The target is a metallophosphoesterase from Devosia, or possibly one domain of it. Its binding site combines helical surface with neighbouring loops, and the binder is a nanobody of 122 residues, numbered sequentially rather than by an antibody scheme. All structures and binding effects described here are computed, not measured.

Target sequence: MLIPKFTFASAASVFFTGDTHFGHGSQAKRRGYDDLDEHDNLLIHNWNREVPANGVVFHVGDFAWKTVPQERLEKIFRRLNGKKYLVLGNHDNKAVADLPWAGVDHRMIVQVGSGEDQHEFLLDHYGGRVWYNSHNGVRQLYGHSHNELPSTTAACDVGVDGWMLQPITIADVLAVQREAKITMREVQDLVPGGPRNG

Starting binder sequence: QVQLQESGGGLVQAGGSLRLSCAVSGSLESILSMGWYRQAPGKQREFVASIDYRDRTQYRDSVKGRFTISRDNAKNTVYLQMNSLKPEDTAVYYCNALPFSAILFGGGGGYWGQGTQVTVSS

In silico complex, binder last:
């Protein structure tokens, strides 16, 4: 099975997000919002502050709560800047998947830049212990865990809960890498039976 | 590991101002974001303001234009300047810090301070 691959010359146009959970009352309360409309409007504001109209956004799943009416989903989607891709999460029903995404798949590969400045990411809703080309420099971007699954310099939760309810840039992902003192090798040593690289 | 100490709370008349401080100490990790939450008696804790490592800020709607979050990296301190205070701002204010390690090691809500009382009389 081929994983769709998307290539961009510039990091400045590419953004990641996940676990927005538009219309989800319980998630809004966990985030400190007793008003669901205020919660949803903040998520849209933060998205549009970070993502320009010509930006590209990869959403790693769990876009909206399952009971949100289709008309509300469509209104929210139209208000969000950029060309939008969806990596399917466990709460993404048919109504969400049928929104006019530029692409929908269970996993995606995103490549940005060229030469020594190239970055390659595997996007998956679920964080794995190993993934496609994980030992050849491909980083994993994931969601679902709401900042609860251990992250590494090679695997980053891009869901909004770890990022002040906003989408992030490749620079943000690389900052996680710079600030962490734990390398991909140290993560491999924690995974029973995993391969080891020098 | 990270310890947070809030200060600057107190009693103030409506229309007045207070400045809250949150000092970060302990095992100093790189901090991704700092924020303020508040909780009034019998109510759910609610978000107030946050600032991240790139100085991106956000505010709840009811405090926009009145409150300003800022930080001083040399002192490892975040501030909440609260102007034009109203009785509905009365609450215990909690500082929260989310280190980069919380993303890397699955640390959910980050670190929390003990809270400082803000009381706004009419």

## Trial 1: Q58L

If the binder takes on Q58L in CDR2, its engagement with the target will likely be severely impaired. Gln58 lies against the target's Leu42 and Met164 and hydrogen-bonds to Asn46 and the Met164 backbone. Leucine cannot form these bonds, which may explain why the variant has no reliable modelled placement.

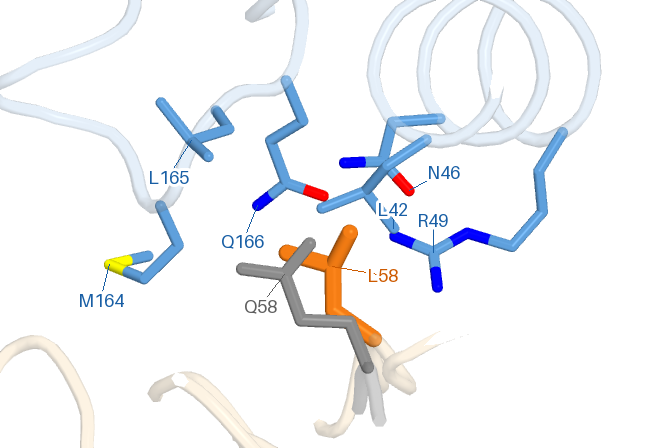
Q58L near the target's Leu42, Asn46 and Met164, with the old side chain gray, the new one orange and target residues blue. These views use one predicted model apiece and draw its polar contacts as dashes; some don't hold up in repeat predictions, and the text doesn't count them.

## Trial 2: Y53F

Predicted binding after Y53F, also in CDR2, is worse than that of the working design. Tyr53 touches the target's Ala175 and hydrogen-bonds to Asp172. Phenylalanine keeps the first contact and reaches the target's Trp163, but lacks the hydroxyl, and the added packing apparently does not repay the lost bond.

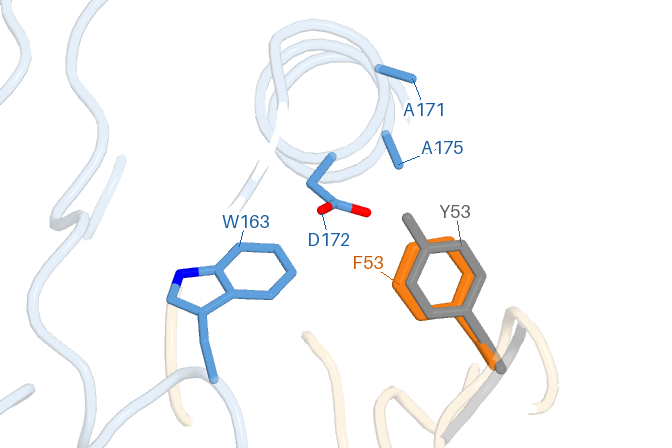
Y53F with the target's Trp163, Asp172 and Ala175.

## Trial 3: S30G

S30G in CDR1 likely makes the nanobody a looser binder. Ser30 rests against the target's Glu179 and hydrogen-bonds to it, whereas glycine only grazes it. Packing also lapses between binder Gln44 and target Lys29, and between binder Ser50 and target Met164, so the cost may extend beyond the missing hydroxyl.

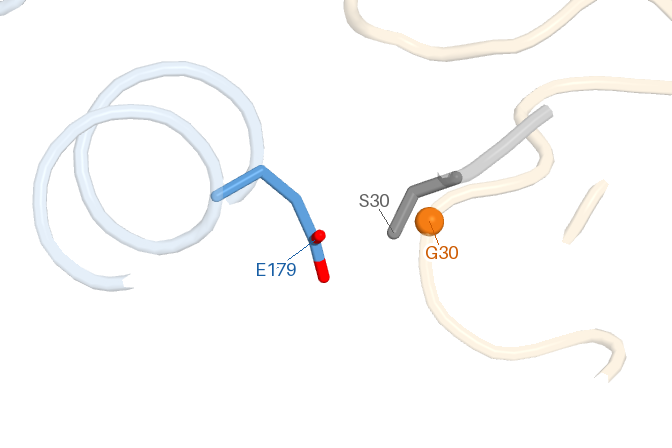
S30G beside the target's Glu179.

## Trial 4: Q58N

The binder bearing Q58N in CDR2 is predicted to stick far better than the working design. Asparagine gives up packing against the target's Met164 but retains the Leu42 contact and the hydrogen bonds to Asn46 and the Met164 backbone. It also bonds to the target's Arg49, suggesting that a shorter amide fits this polar cluster better. Q58N is carried forward.

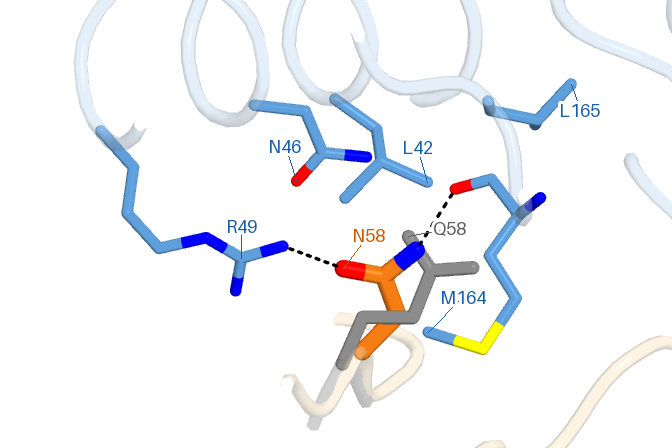
Q58N among the target's Leu42, Asn46, Arg49 and Met164.

## Trial 5: L28H, S33R, S50W and L104E

Together, L28H, S33R, S50W and L104E are predicted to reduce affinity sharply. Leu28 in CDR1 has no lasting target contact, Ser33 in CDR1 and Ser50 in CDR2 flank the target's Met164, and Leu104 in CDR3 meets its Val176 and Ala180. Crowding at Met164 or a charge on a nonpolar patch could be responsible, but the variant cannot be placed dependably and no replacement is isolated.

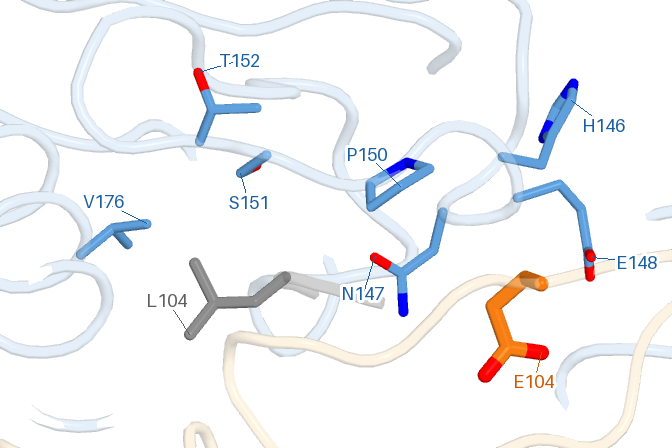
L104E laid onto the earlier design's pose, near the target's Pro150, Ser151 and Val176.

## Trial 6: T57D, F100D, I103L and G106S

With T57D in CDR2 and F100D, I103L and G106S in CDR3, engagement will likely be impaired. Asp57 preserves threonine's backbone bond to the target's Arg49. Phe100 covers the target's Ala175, Val176 and Glu179, but aspartate merely brushes Val176. Leu103 loses isoleucine's contacts with the target's Trp163 and Val176, and Ser106 loses glycine's faint ones.

The binder shifts, and its Ser101 gains a bond to the target's Ser151. Reduced nonpolar packing and an acid near the target's Glu179 are plausible costs.

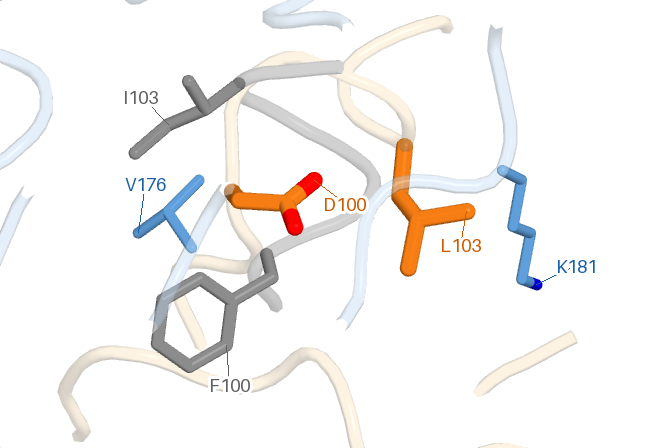
I103L and F100D with the target's Val176 and Lys181, the old binder laid onto the new pose.

## Trial 7: I51V, N58V, I103L and F105W

Modelled binding after I51V and N58V in CDR2, with I103L and F105W in CDR3, is far worse than that of the working design. Position 51 remains marginal to the interface. Val58 touches the target's Leu42 and Asn46 but forfeits asparagine's hydrogen bonds. Leu103 keeps the target's Trp163, trades Val176 for Gly162 and forms a backbone bond with Ser151, while Trp105 keeps Thr183 and trades Met184 for Val187. The lost polarity at 58 recalls Q58L, although the blame cannot be apportioned.

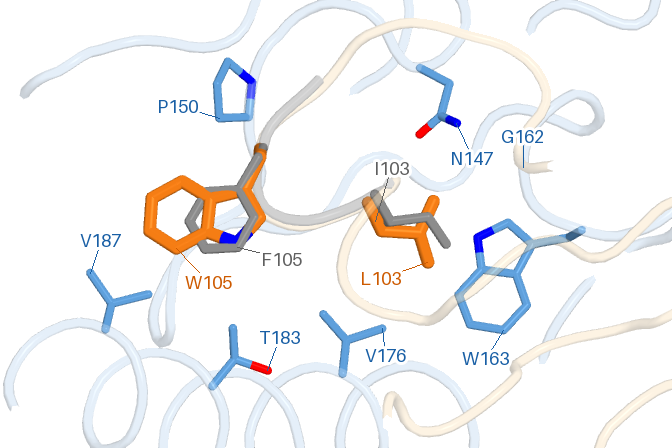
I103L and F105W with the target's Gly162, Trp163, Thr183 and Val187.

## Trial 8: A102N

A102N in CDR3 likely makes the binder neither tighter nor looser. Alanine scarcely reaches the target's Asn147 and asparagine finds no steady partner, so the position seems to contribute little in this pose. The replacement is not retained.

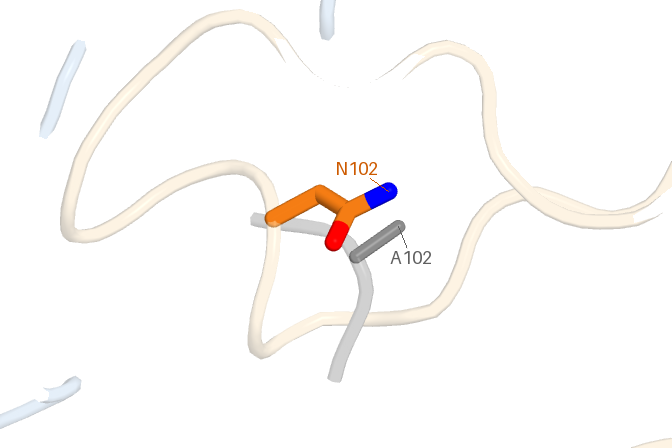
A102N, with no target residue close enough to be drawn.

## Trial 9: R56K

The binder bearing R56K in CDR2 is expected to stick far worse than the working design. Arg56 forms salt bridges with the target's Glu50 and Asp172 and lies against Gln166, whereas lysine retains only Glu50. Charge alone seems insufficient, probably because arginine's broad guanidinium group can span partners that lysine's compact amine cannot.

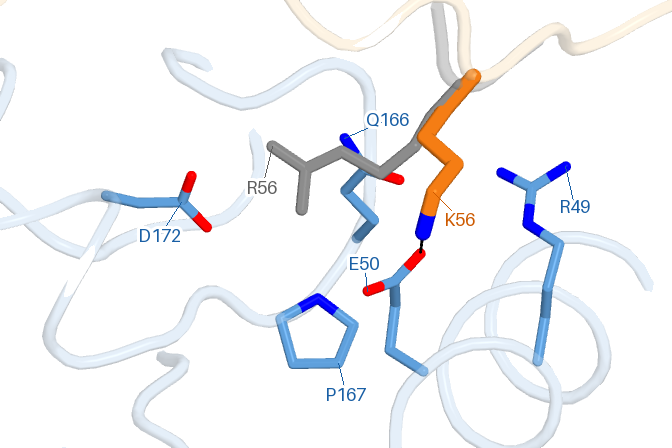
R56K with the target's Glu50, Gln166 and Asp172.

## Trial 10: S30Y, S50W, N58I and I103H

S30Y, S50W, N58I and I103H, spread over all three CDRs, are predicted to reduce affinity greatly. Tyr30 loses serine's bond to the target's Glu179, Trp50 still touches Met164, and Ile58 offers only packing in place of asparagine's hydrogen bonds. His103 keeps isoleucine's contacts and adds bonds to the target's Asn147, Ser151 and Gly162.

Elsewhere, the binder's framework Phe47 separates from the target's Gly32, and its Leu98 from Gly162. These combined losses appear to outweigh whatever histidine offers.

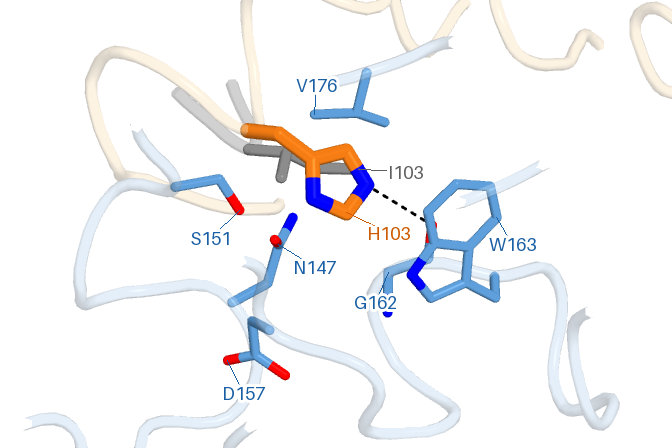
I103H with the target's Asn147, Ser151, Gly162 and Trp163.

## Trial 11: S33D

If the binder takes on S33D in CDR1, its engagement will likely be preserved. Aspartate touches the target's Met164 much as serine does, so its charge brings no evident benefit. The salt bridge from framework Arg60 to the target's Glu38 disappears without a clear penalty. The working design keeps Ser33.

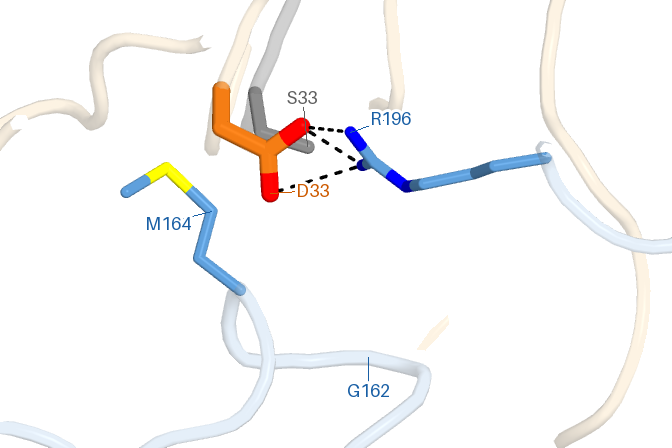
S33D with the target's Gly162, Met164 and Arg196.

## Trial 12: L32V

Computed binding after L32V in CDR1 is better than that of the working design. Both side chains lie against the target's Trp163, so the local contact does not explain the gain. The smaller valine may let the binder settle differently, since its Arg54 gains a salt bridge to the target's Glu50 while its Asn58 releases Asn46. L32V is carried forward.

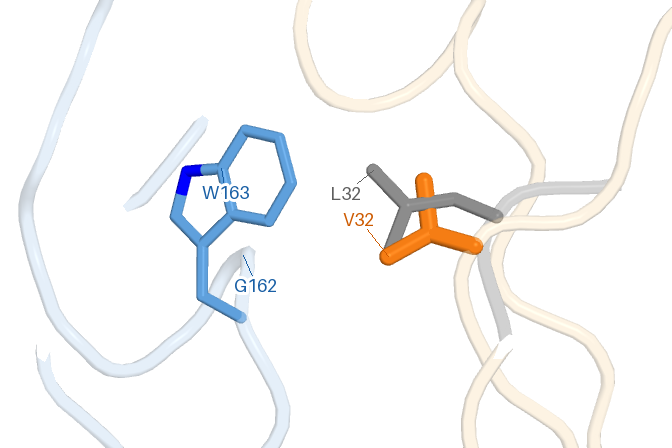
L32V beside the target's Gly162 and Trp163.

## Trial 13: V32L, N58Q, I103P and L104P

V32L in CDR1, N58Q in CDR2, and I103P and L104P in CDR3 likely make a looser binder. Leu32 still meets the target's Trp163, while Gln58 bonds to Asn46 instead of Arg49. Neither proline holds the target, which removes packing around its Trp163, Val176 and Ala180. The backbone bond from binder position 104 to the target's Ser151 also goes, consistent with proline's lack of an amide hydrogen. Since two favorable replacements are reversed as well, the prolines cannot be blamed alone.

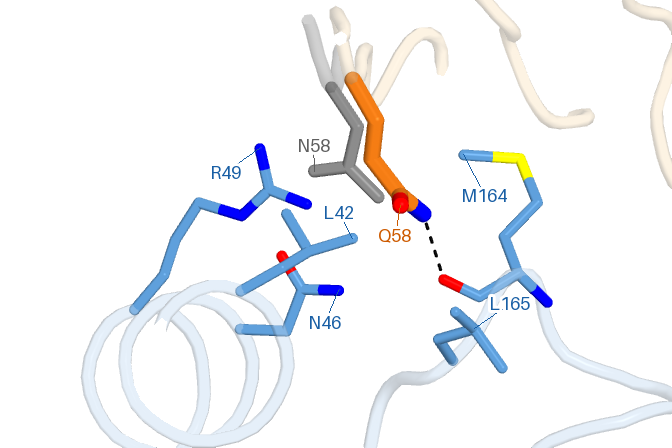
N58Q among the target's Leu42, Asn46, Arg49 and Met164.

## Trial 14: M34V, F100R, A102N and L104V

The binder bearing M34V in CDR1 and F100R, A102N and L104V in CDR3 is predicted to stick better than the working design. Position 34 stays clear of the target. Arg100 loses phenylalanine's contact with the target's Trp163 but keeps Ala175 and Val176 and forms a salt bridge with Glu179. Asn102 touches the target only lightly, as does Val104, which surrenders leucine's packing and its backbone bond to Ser151.

The binder repositions, and its Ser101 bonds to the target's Glu179 backbone. Links from binder Ser30, Arg54 and Asn58 to target Glu179, Asp172 and Met164, respectively, are lost. Arginine's nonpolar stem and positive tip plausibly suit this patch, but its contribution is not isolated. All four replacements are carried forward.

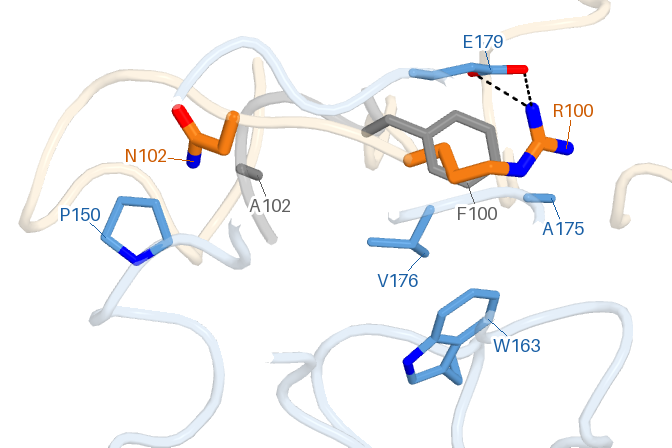
F100R and A102N with the target's Pro150, Ala175, Val176 and Glu179.

## Trial 15: G106H

G106H in CDR3 is predicted to preserve affinity. Gly106 shares a backbone hydrogen bond with the target's Glu148, whereas histidine only skims Asn147. The binder's Gly107 and Gly108 also release Glu148, suggesting that these bonds are dispensable. The replacement is not retained.

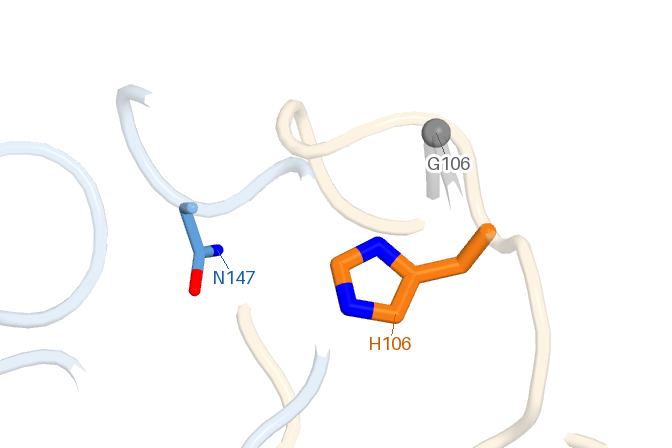
G106H near the target's Asn147, the old binder laid onto the new pose.

## Trial 16: G108K

With G108K in CDR3, engagement will likely be about unchanged. The Gly108 backbone bonds to the target's Asn147 and Glu148, while lysine makes only glancing contact with Glu148 and no salt bridge. The binder's Ser101 and Gly107 also lose contacts, and the contacts do not explain why this costs so little. Gly108 stays.

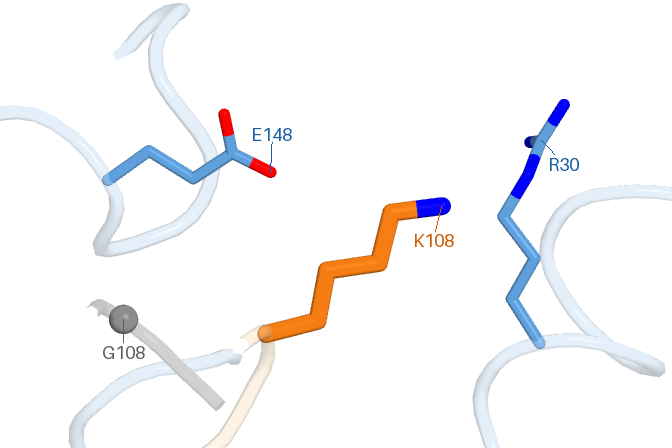
G108K with the target's Arg30 and Glu148, the old binder laid onto the new pose.

## The resulting design

The best design overall comes from trial 14 and carries L32V, M34V, Q58N, F100R, A102N and L104V. It is predicted to bind far better than the starting nanobody, with a confidently modelled interface.

Final binder sequence: QVQLQESGGGLVQAGGSLRLSCAVSGSLESIVSVGWYRQAPGKQREFVASIDYRDRTNYRDSVKGRFTISRDNAKNTVYLQMNSLKPEDTAVYYCNALPRSNIVFGGGGGYWGQGTQVTVSS

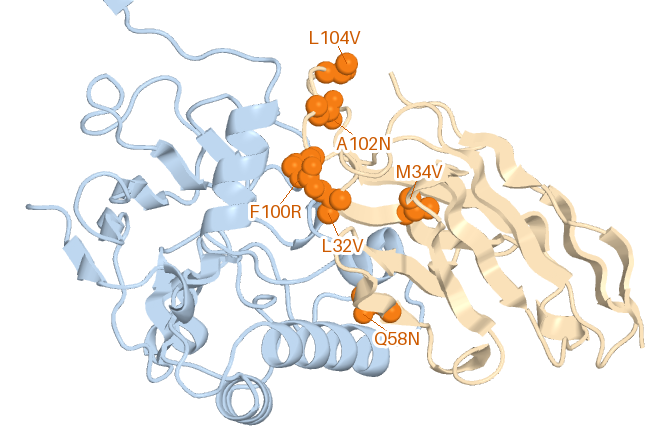
The whole final complex, with the target pale blue, the binder pale orange and side chains that differ from the start as orange spheres.

## What the target asks of a binder

The predictions favor a polar CDR2: a short amide at binder position 58 facing the target's Arg49, arginine at 56 near Glu50, and tyrosine at 53 bonding to Asp172. They prefer valine to leucine at binder position 32, against the target's Trp163. Arginine at 100 appears to suit the target's Ala175, Val176 and Glu179, though that evidence comes from a combined change. The binder's Phe47 against the target's Gly32 and Tyr33, and its Ser50 and Asp52 against Met164, persist from the start without being tested singly.

The predictions disfavor nonpolar residues at binder position 58, lysine at 56, phenylalanine at 53 and, at least in the starting pose, glycine at 30. Tryptophan at 50, aspartate at 100 and prolines at 103 and 104 are suspect only as parts of unfavorable combinations. Positions 33, 102, 106 and 108 each tolerate the single replacement tried, with no predicted gain in binding.